# Reshaping a minibinder against a bacterial nuclease

A proline flanked by two leucines was the landmark of this site. It lay on a strand of our target, a putative bacterial pre-16S rRNA nuclease, and offered both a nonpolar ring to lean on and a backbone carbonyl to accept a hydrogen bond.

The target sequence: MSILSIDFGERRIGLAVSDPFETMALPLPPLERTNRVEDARRIAQTARDRGIRELVMGLPLTLQGERGPAAQKTEAFAELLRAALPEGEIHFVDERMTTAQASKVLIAADLSRKRRKQVIDGMAAALILDTYLARRKRP

The starting binder, 76 residues with three helices: MREEKLIRRFLKLFRKALEEAEKGTISYDDDWDIIDSWYFQFYGKKFDEDNPESVIEFLKEIIEILEELLEALEKQ

Folding the sequences together gives this model.
Amino acid sequence: MSILSIDFGERRIGLAVSDPFETMALPLPPLERTNRVEDARRIAQTARDRGIRELVMGLPLTLQGERGPAAQKTEAFAELLRAALPEGEIHFVDERMTTAQASKVLIAADLSRKRRKQVIDGMAAALILDTYLARRKRP
Amino acid sequence: MREEKLIRRFLKLFRKALEEAEKGTISYDDDWDIIDSWYFQFYGKKFDEDNPESVIEFLKEIIEILEELLEALEKQ
């Protein structure tokens, strides 16, 4: 069964999906944000269309491990997502254990600024999912 | 690095898809669902099976983006 990861961001929401055997993460196109309720509904529909019931979100804690404003917004969005997809289970990955934030800082070439950002967002979501998959395989 | 490994995984996906599209042997498997999603993101429509040149151009573009990102990581 595939897993969907969600990297909740200010302008865009990064998405990635696992293969059915949960061995690797692959990027999906990011979702451009509109409003939180509609965004949650669209992600829920993506999950339903793919038969996904397990979701993973990055949790952007402060360096000190505190739940700052970004983490609070992520958790609030998770509640909207629970309402939109009650059959789903949402898990969090501490983003300090991933390189997703560092990847977003990478300088891209100038071919297509929008398309480069979309690829970077998918990559970040896939890094979050790869971290989650590695944890699930630990003895 | 995890980022380099991930980019190479993306490249493998899109390079395989490009080979299939150029040979006219598109498999339409789960990998192609992901490719279709990205094509739709770039163009706002599904690719035209009667005009494979547009999907070939798309695949070359996203491969080029990934190759540039990989090169940028290696130069840090």
């Amino acid at each position: 069964m595939s897993i969907l990861s969600i990297d909740f961001g200010e302008r865009r929401i990064g998405l990635a999906v696992s293969d059915p055997f949960e061995t690797m993460a692959l990027p999906l196109p990011p979702l451009e944000r509109t409003n939180r309720v509609e965004d949650a509904r669209r992600i829920a529909q993506t999950a339903r269309d793919r038969g996904i019931r397990e979701l993973v979100m990055g949790l952007p804690l402060t360096l000190q491990g505190e739940r700052g404003p970004a983490a609070q917004k992520t958790e609030a969005f998770a509640e909207l997502l629970r309402a939109a997809l009650p059959e789903g289970e949402i898990h969090f990955v501490d983003e300090r254990m991933t390189t997703a934030q560092a990847s977003k800082v990478l300088i891209a070439a100038d071919l297509s600024r929008k398309r480069r950002k979309q690829v970077i967002d998918g990559m970040a979501a896939a890094l979050i999912l790869d971290t989650y998959l590695a944890r699930r395989k630990r003895p | 690095m995890r980022e380099e490994k991930l980019i190479r995984r993306f490249l493998k996906l899109f390079r395989k898809a490009l080979e299939e599209a150029e040979k006219g042997t598109i498999s339409y498997d789960d990998d192609w669902d992901i490719i279709d999603s990205w094509y739709f993101q770039f163009y706002g429509k599904k690719f035209d099976e009667d005009n494979p040149e547009s999907v070939i151009e798309f695949l070359k573009e996203i491969i080029e983006i990934l190759e540039e990102l990989l090169e940028a990581l290696e130069k840090q």

Every structure here was computed, and every verdict on binding came from a prediction, with nothing measured.

That proline was target P27, and binder W38, on helix 2, hydrogen-bonded to its backbone. Binder helix 1 lay across target L26, M123, A126 and L127, while helix 3 met target R115, V119 and I120. We compared each mutant with the best design up to that point, the parent sequence. All mutations were in the binder.

## F10Y/F42M/Q76R

This mutant underperformed the starting binder in silico. F10, on helix 1, had rested on target L26, P27, M123 and A126, and F42, on helix 2, against target R115. The terminal Q76 had no lasting contact. A hydroxyl in that nonpolar patch may have been costly, but the mutant could not be placed reliably and the three mutations could not be separated.

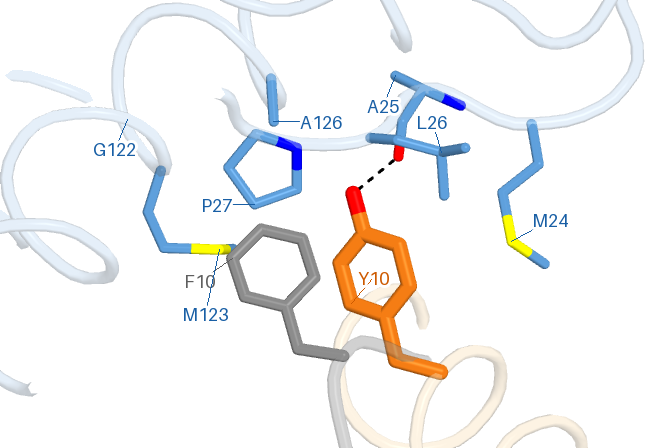
F10Y beside target L26, P27, M123 and A126, with the old side chain gray, the new one orange and the target's residues blue. Only one of the repeated predictions is pictured each time, with dashes for its possible hydrogen bonds; a bond that most other predictions lack is treated as absent in the text.

## L6K/L66E

Computed binding went down sharply. L6, on helix 1, had nestled against target M123, A126 and L127, while L66, on helix 3, only grazed target V119. No dependable complex emerged. Both leucines had become charged, which plausibly hurt the nonpolar interface, the binder's own core, or both.

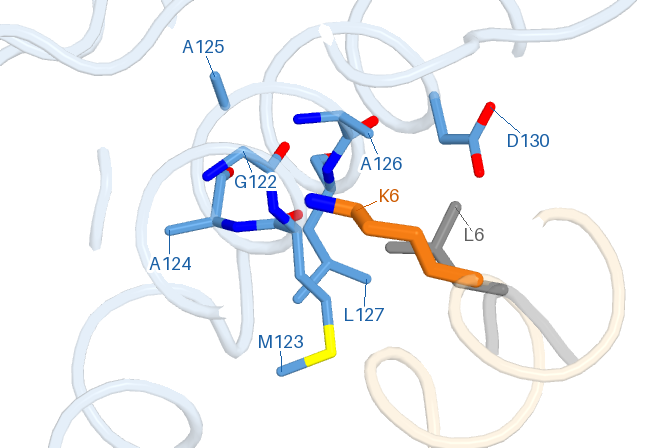
L6K, overlaid on the parent's pose, near target M123, A126 and L127.

## E3T/Y43D/E64W

The modelled interaction got weaker with these three mutations. Binder E3 had leaned on target L127, Y43 had brushed target R115, and E64 had no persistent partner. Such modest contacts did not explain the loss, and the mutant's position was too uncertain to interpret.

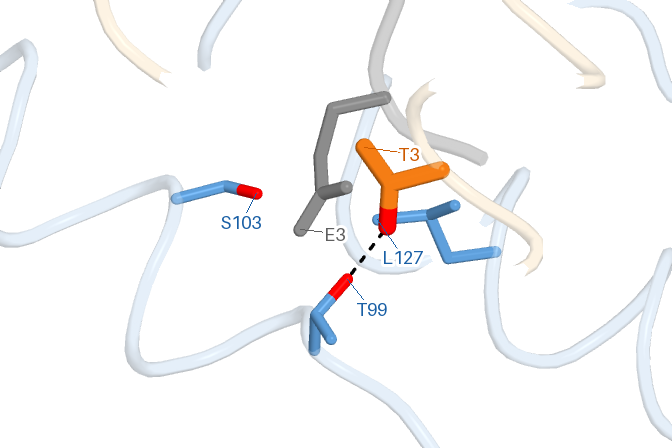
E3T with target T99, S103 and L127.

## S37D/W38Y/L69I

This mutant outperformed the parent sequence in silico and replaced it. The binder also shifted on the target. On helix 2, S37 had touched target P29, whereas D37 met target P20. W38 had spread over target P27 to P30, Q118 and V119; the smaller Y38 settled on target L26 and L28 and kept the hydrogen bond to the P27 backbone. On helix 3, firm contact between L69 and target I120 gave way to light touches by I69 on V105, A108 and I120.

Binder R2 and E3 gained salt bridges to target D130 and K104, while binder L6 left target M123 and L127, and binder R9 lost its bond to the target A25 backbone. The new seating may have mattered more than any one side chain.

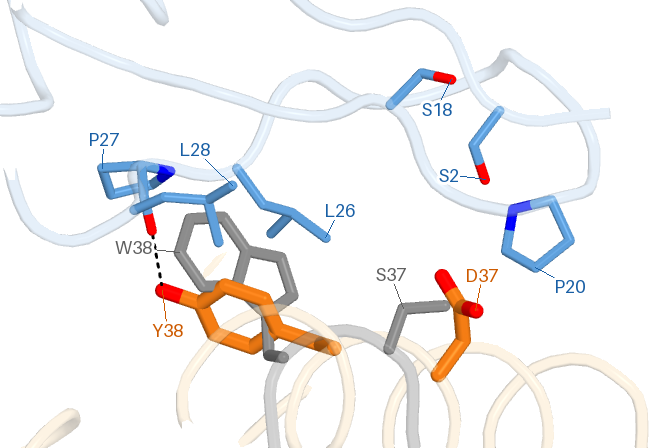
W38Y and S37D near target P20, L26, P27 and L28, with the earlier binder overlaid on the mutant's pose.

## R9Q/I34T/F40E

Against the new parent sequence, computed binding fell steeply. R9, on helix 1, had hydrogen-bonded to the backbone of target T23 and lain against M24. On helix 2, I34 had covered target D19 and F21, and F40 had touched target R50. The shorter glutamine or the more polar threonine might have loosened the hold on the target's loop, but no trustworthy pose was available to check.

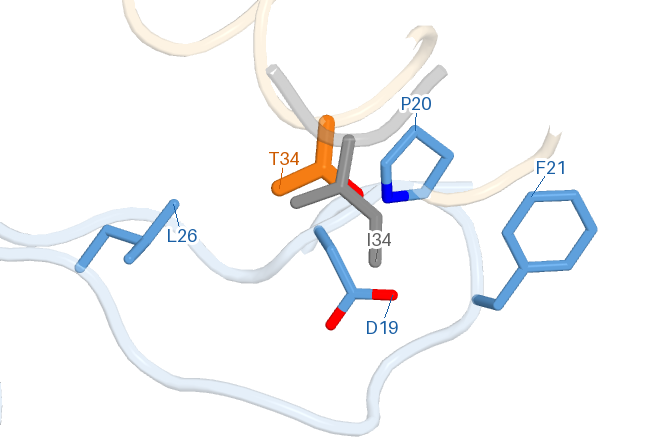
I34T among target D19, P20, F21 and L26.

## D30L/I34L/F42V

The mutant underperformed badly in silico, with no settled placement. All three positions lay on helix 2: D30 had touched target F21, I34 target D19 and F21, and F42 target P29 and V119. Every replacement was nonpolar, so greasiness alone was evidently insufficient, and shape may have counted.

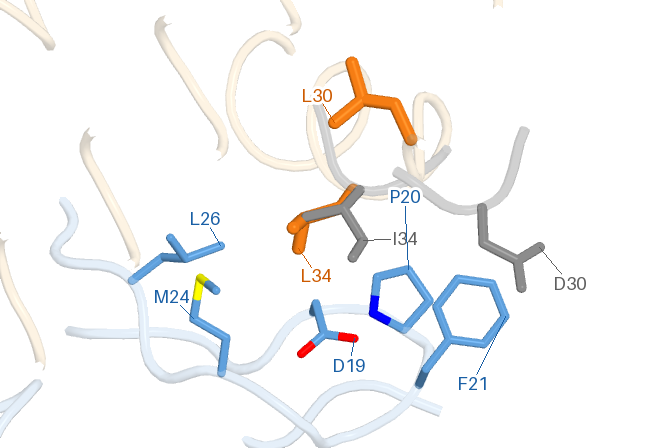
I34L and D30L, overlaid on the parent's pose, beside target D19, P20 and F21.

## R9S/Y38R/L73M

Here the modelled interaction became much weaker. Binder R9 had held the target T23 backbone, Y38 had sat between target L26 and L28, and L73, on helix 3, had met target K104 and A108. Arginine seemed a poor match for a space between leucines, though the other mutations and an unresolved pose left the cause open.

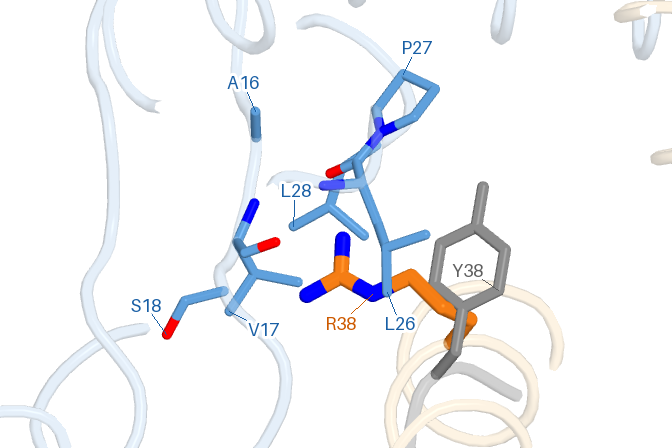
Y38R, overlaid on the parent's pose, with target L26, P27 and L28.

## F10N/D30A/E57P

Computed binding again dropped a long way, and the complex could not be modelled with confidence. Binder F10 had covered target M24 through P27 as well as M123, a nonpolar surface that would hardly satisfy asparagine's amide. D30 had touched target F21. E57 had no regular target contact, but proline there could have disrupted helix 3.

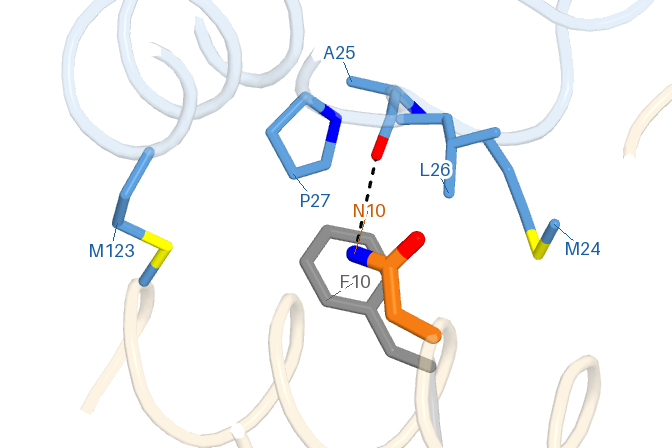
F10N facing target M24, L26, P27 and M123.

## Y38F

This single mutation made the modelled interaction far weaker. Phenylalanine kept the ring that had lain on target L26 and L28 and removed only the hydroxyl, the side chain's one donor to the target P27 backbone. Although the mutant had no reliable pose, so clean a comparison suggested that this hydrogen bond helped anchor the binder.

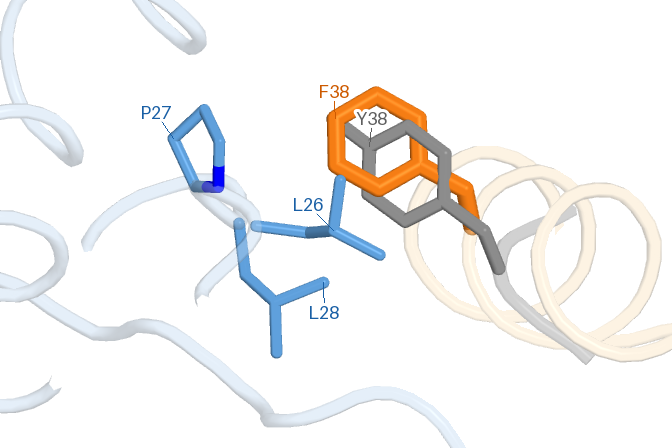
Y38F, overlaid on the parent's pose, beside target L26, P27 and L28.

## M1L/A72L

Computed binding was essentially unchanged, and we kept the parent sequence. M1 had skimmed target K104, while L1 found no consistent partner. A72, on helix 3, had sat against target A108, whereas L72 just reached target L106. Binder E3 traded its salt bridge to target K104 for a hydrogen bond to target S103, and binder R2 and L73 lost contact with target Q101 and K104, respectively. This edge of the interface appeared adaptable.

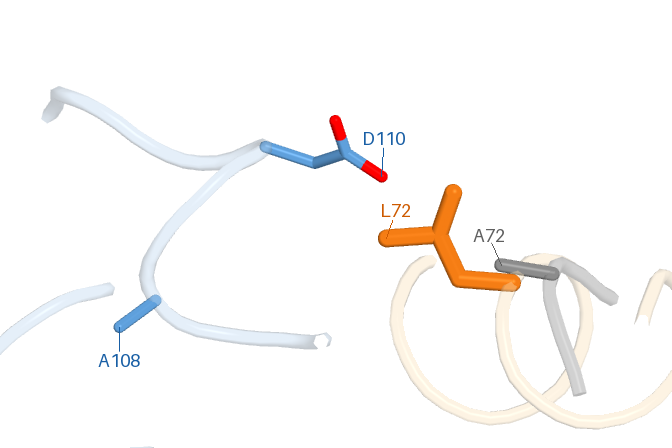
A72L near target A108 and D110.

## Y38I

The mutant underperformed by a wide margin in silico and yielded no credible pose. Isoleucine was chemically suited to target L26 and L28, but it lacked tyrosine's reach and could not donate a side-chain hydrogen bond to target P27. As with phenylalanine, nonpolar character at binder position 38 seemed not to be enough.

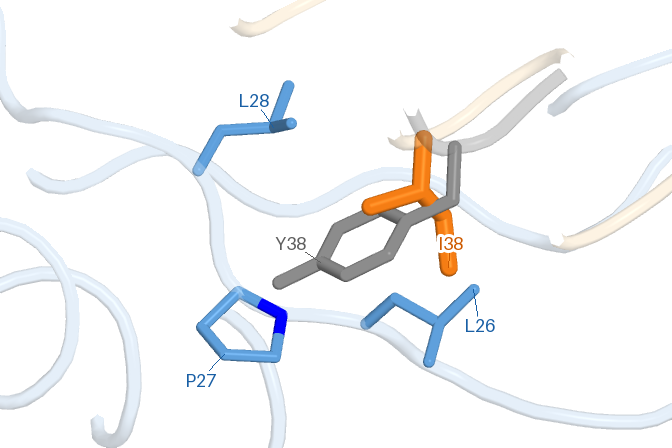
Y38I, overlaid on the parent's pose, against target L26, P27 and L28.

## L13F/A72F

With these two phenylalanines, computed binding went down heavily. L13, on helix 1, had touched target M24, and A72, on helix 3, target A108. Position 72 had tolerated leucine, but a rigid ring at either site might have caused crowding. The uncertain model could not show where.

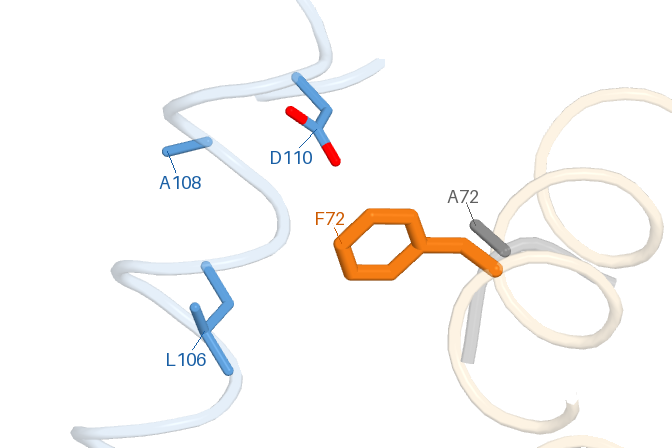
A72F with target L106, A108 and D110.

## D33I

The modelled interaction weakened greatly. D33, on helix 2, had lain against target F21, so a nonpolar replacement might have seemed a natural fit. That contact did not explain the result, and no clear pose emerged. Isoleucine branches close to the backbone and may have fitted this helical position poorly.

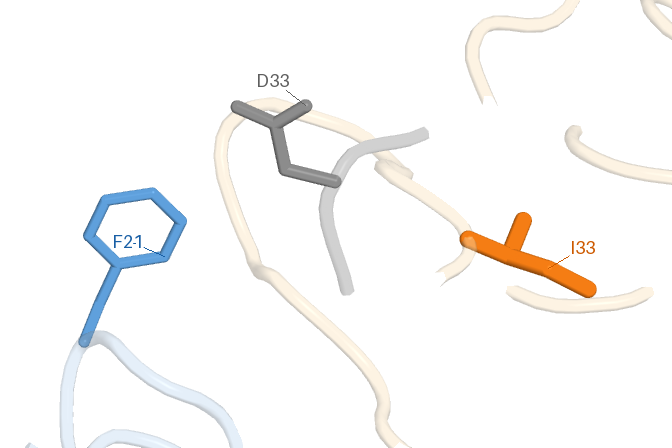
D33I, overlaid on the parent's pose, next to target F21.

## R9K/F40I/Q41G

This mutant substantially underperformed in silico, leaving its placement in doubt. Binder R9 had bonded to the target T23 backbone, and F40 had touched target R50. Q41, on helix 2, had rested on target V17 and R50 and hydrogen-bonded to R50 through both side chain and backbone. Glycine removed that side chain and tends to destabilize helices, making it a plausible but unproven cause.

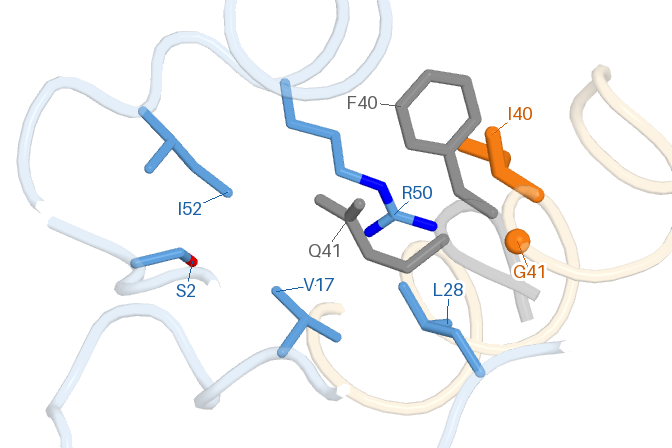
Q41G and F40I near target V17, L28, R50 and I52.

## I7M/F42S/E68Y

Computed binding went far down. On helix 1, M7 met target M123 more fully than I7 had. However, F42 had pressed on target P29 and V119, whereas S42 merely grazed L28 and P29. On helix 3, E68's salt bridge to target R116 gave way to a contact between Y68 and target D110. Binder Y38 gained packing on target P27, but binder R2, E3 and F14 lost their contacts with target Q101, K104 and L26, respectively. Together, these losses probably outweighed the gains.

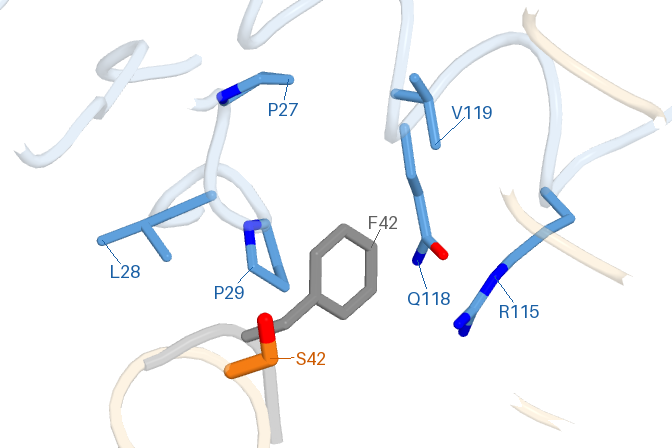
F42S with target L28, P29 and V119.

## L6E

One mutation was enough to make the modelled interaction much weaker, with no convincing pose. Binder L6 had lain on target A126 and D130. Glutamate would have stripped nonpolar cover from the alanine and put a negative charge beside the aspartate. Like the earlier mutant containing L6K, this suggested that charge was unwelcome here.

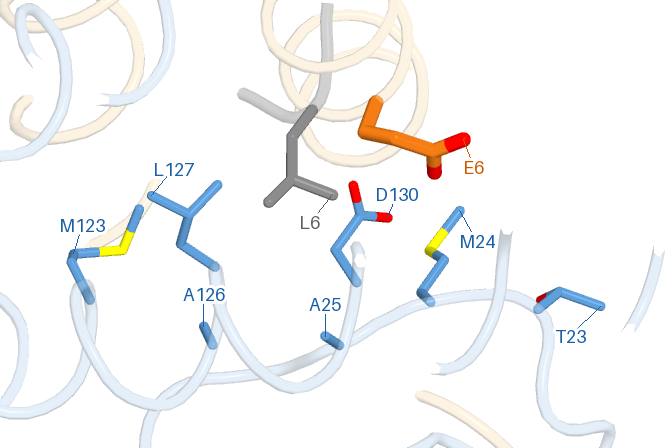
L6E near target A126, L127 and D130.

## E61Q

The mutant performed about level with the parent sequence in silico and was not carried forward. E61, on helix 3, had formed a salt bridge with target R113 and touched R115. Q61 kept neither contact, but binder E64 picked up a salt bridge to target R115, which may have compensated.

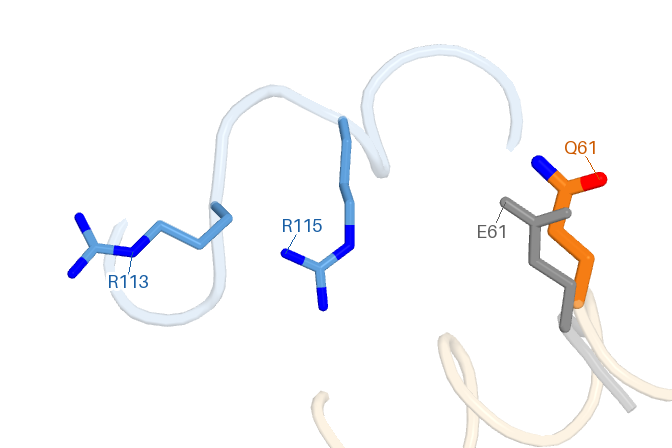
E61Q alongside target R113 and R115.

## D33F

Computed binding went up, and this mutant became the parent sequence. Where binder D33 had touched only target F21, F33 lay against both P20 and F21, and binder Y38 added packing on target P27. Proline and phenylalanine rings make good partners for a flat aromatic side chain. Since isoleucine had fared so poorly here, the gain probably came from the ring's shape and reach more than from losing the charge.

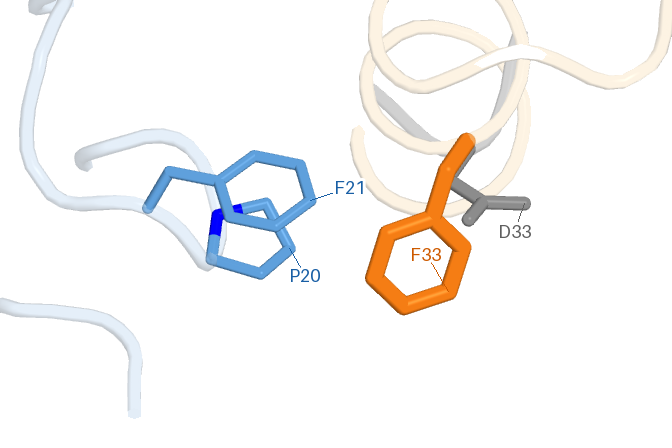
D33F beside target P20 and F21.

## F10L/F40E

The modelled interaction got much stronger, and both mutations were kept. On helix 1, F10 had spanned target M24 through P27 and M123, whereas L10 touched only M24 and L26. On helix 2, F40 had leaned on target R50, while E40 had no stable target contact.

These reduced contacts did not explain the gain. Leucine may have let the helix sit more comfortably, and glutamate may have suited an exposed position near a positive charge, but neither was tested alone. F40E had also appeared in the much weaker R9Q/I34T/F40E, a reminder that a combination's outcome need not reflect each of its members.

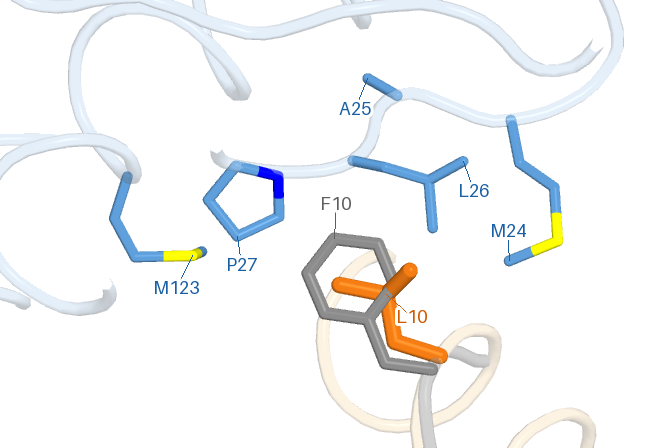
F10L facing target M24, L26, P27 and M123.

## What the predictions favored

The best design overall carried F10L/D33F/S37D/W38Y/F40E/L69I. It far outperformed the starting binder in silico, and its interface was predicted with confidence.

Its sequence: MREEKLIRRLLKLFRKALEEAEKGTISYDDDWFIIDDYYEQFYGKKFDEDNPESVIEFLKEIIEILEEILEALEKQ

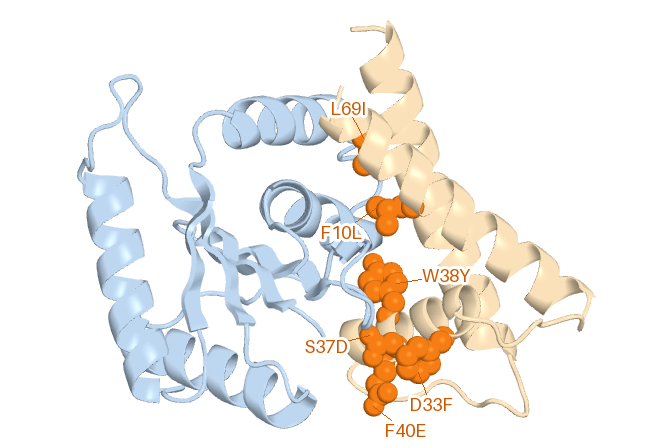
The whole final complex, with the target pale blue, the binder pale orange and side chains that differ from the start as orange spheres.

At the centre, the predictions favored tyrosine at binder position 38, with its ring on target L26 to L28 and a hydrogen bond to the P27 backbone. They also favored an aromatic ring at binder position 33, against target P20 and F21, and leucine over glutamate at position 6, against target A126, L127 and D130. Single mutations supported each of these choices.

The other preferences rested on combinations and modelled contacts. Target M24 and L26 were covered by nonpolar binder residues L10, L13 and F14. Binder I34 met target F21, while binder F42, I62 and I65 gathered around target V119. Binder R9 and Q41 supplied hydrogen bonds to target T23 and R50. At the rim, binder R2, E3 and E64 paired with target D130, K104 and R116, although individual salt bridges there seemed exchangeable.

The predictions argued against removing the donor at binder position 38, putting isoleucine at 33 or placing a negative charge at 6. More tentatively, they disfavored polar side chains at 10 and small ones at 41 and 42. Overall, they favored well-fitted nonpolar side chains around a hydrogen bond to the target's proline, with complementary charges at the edges.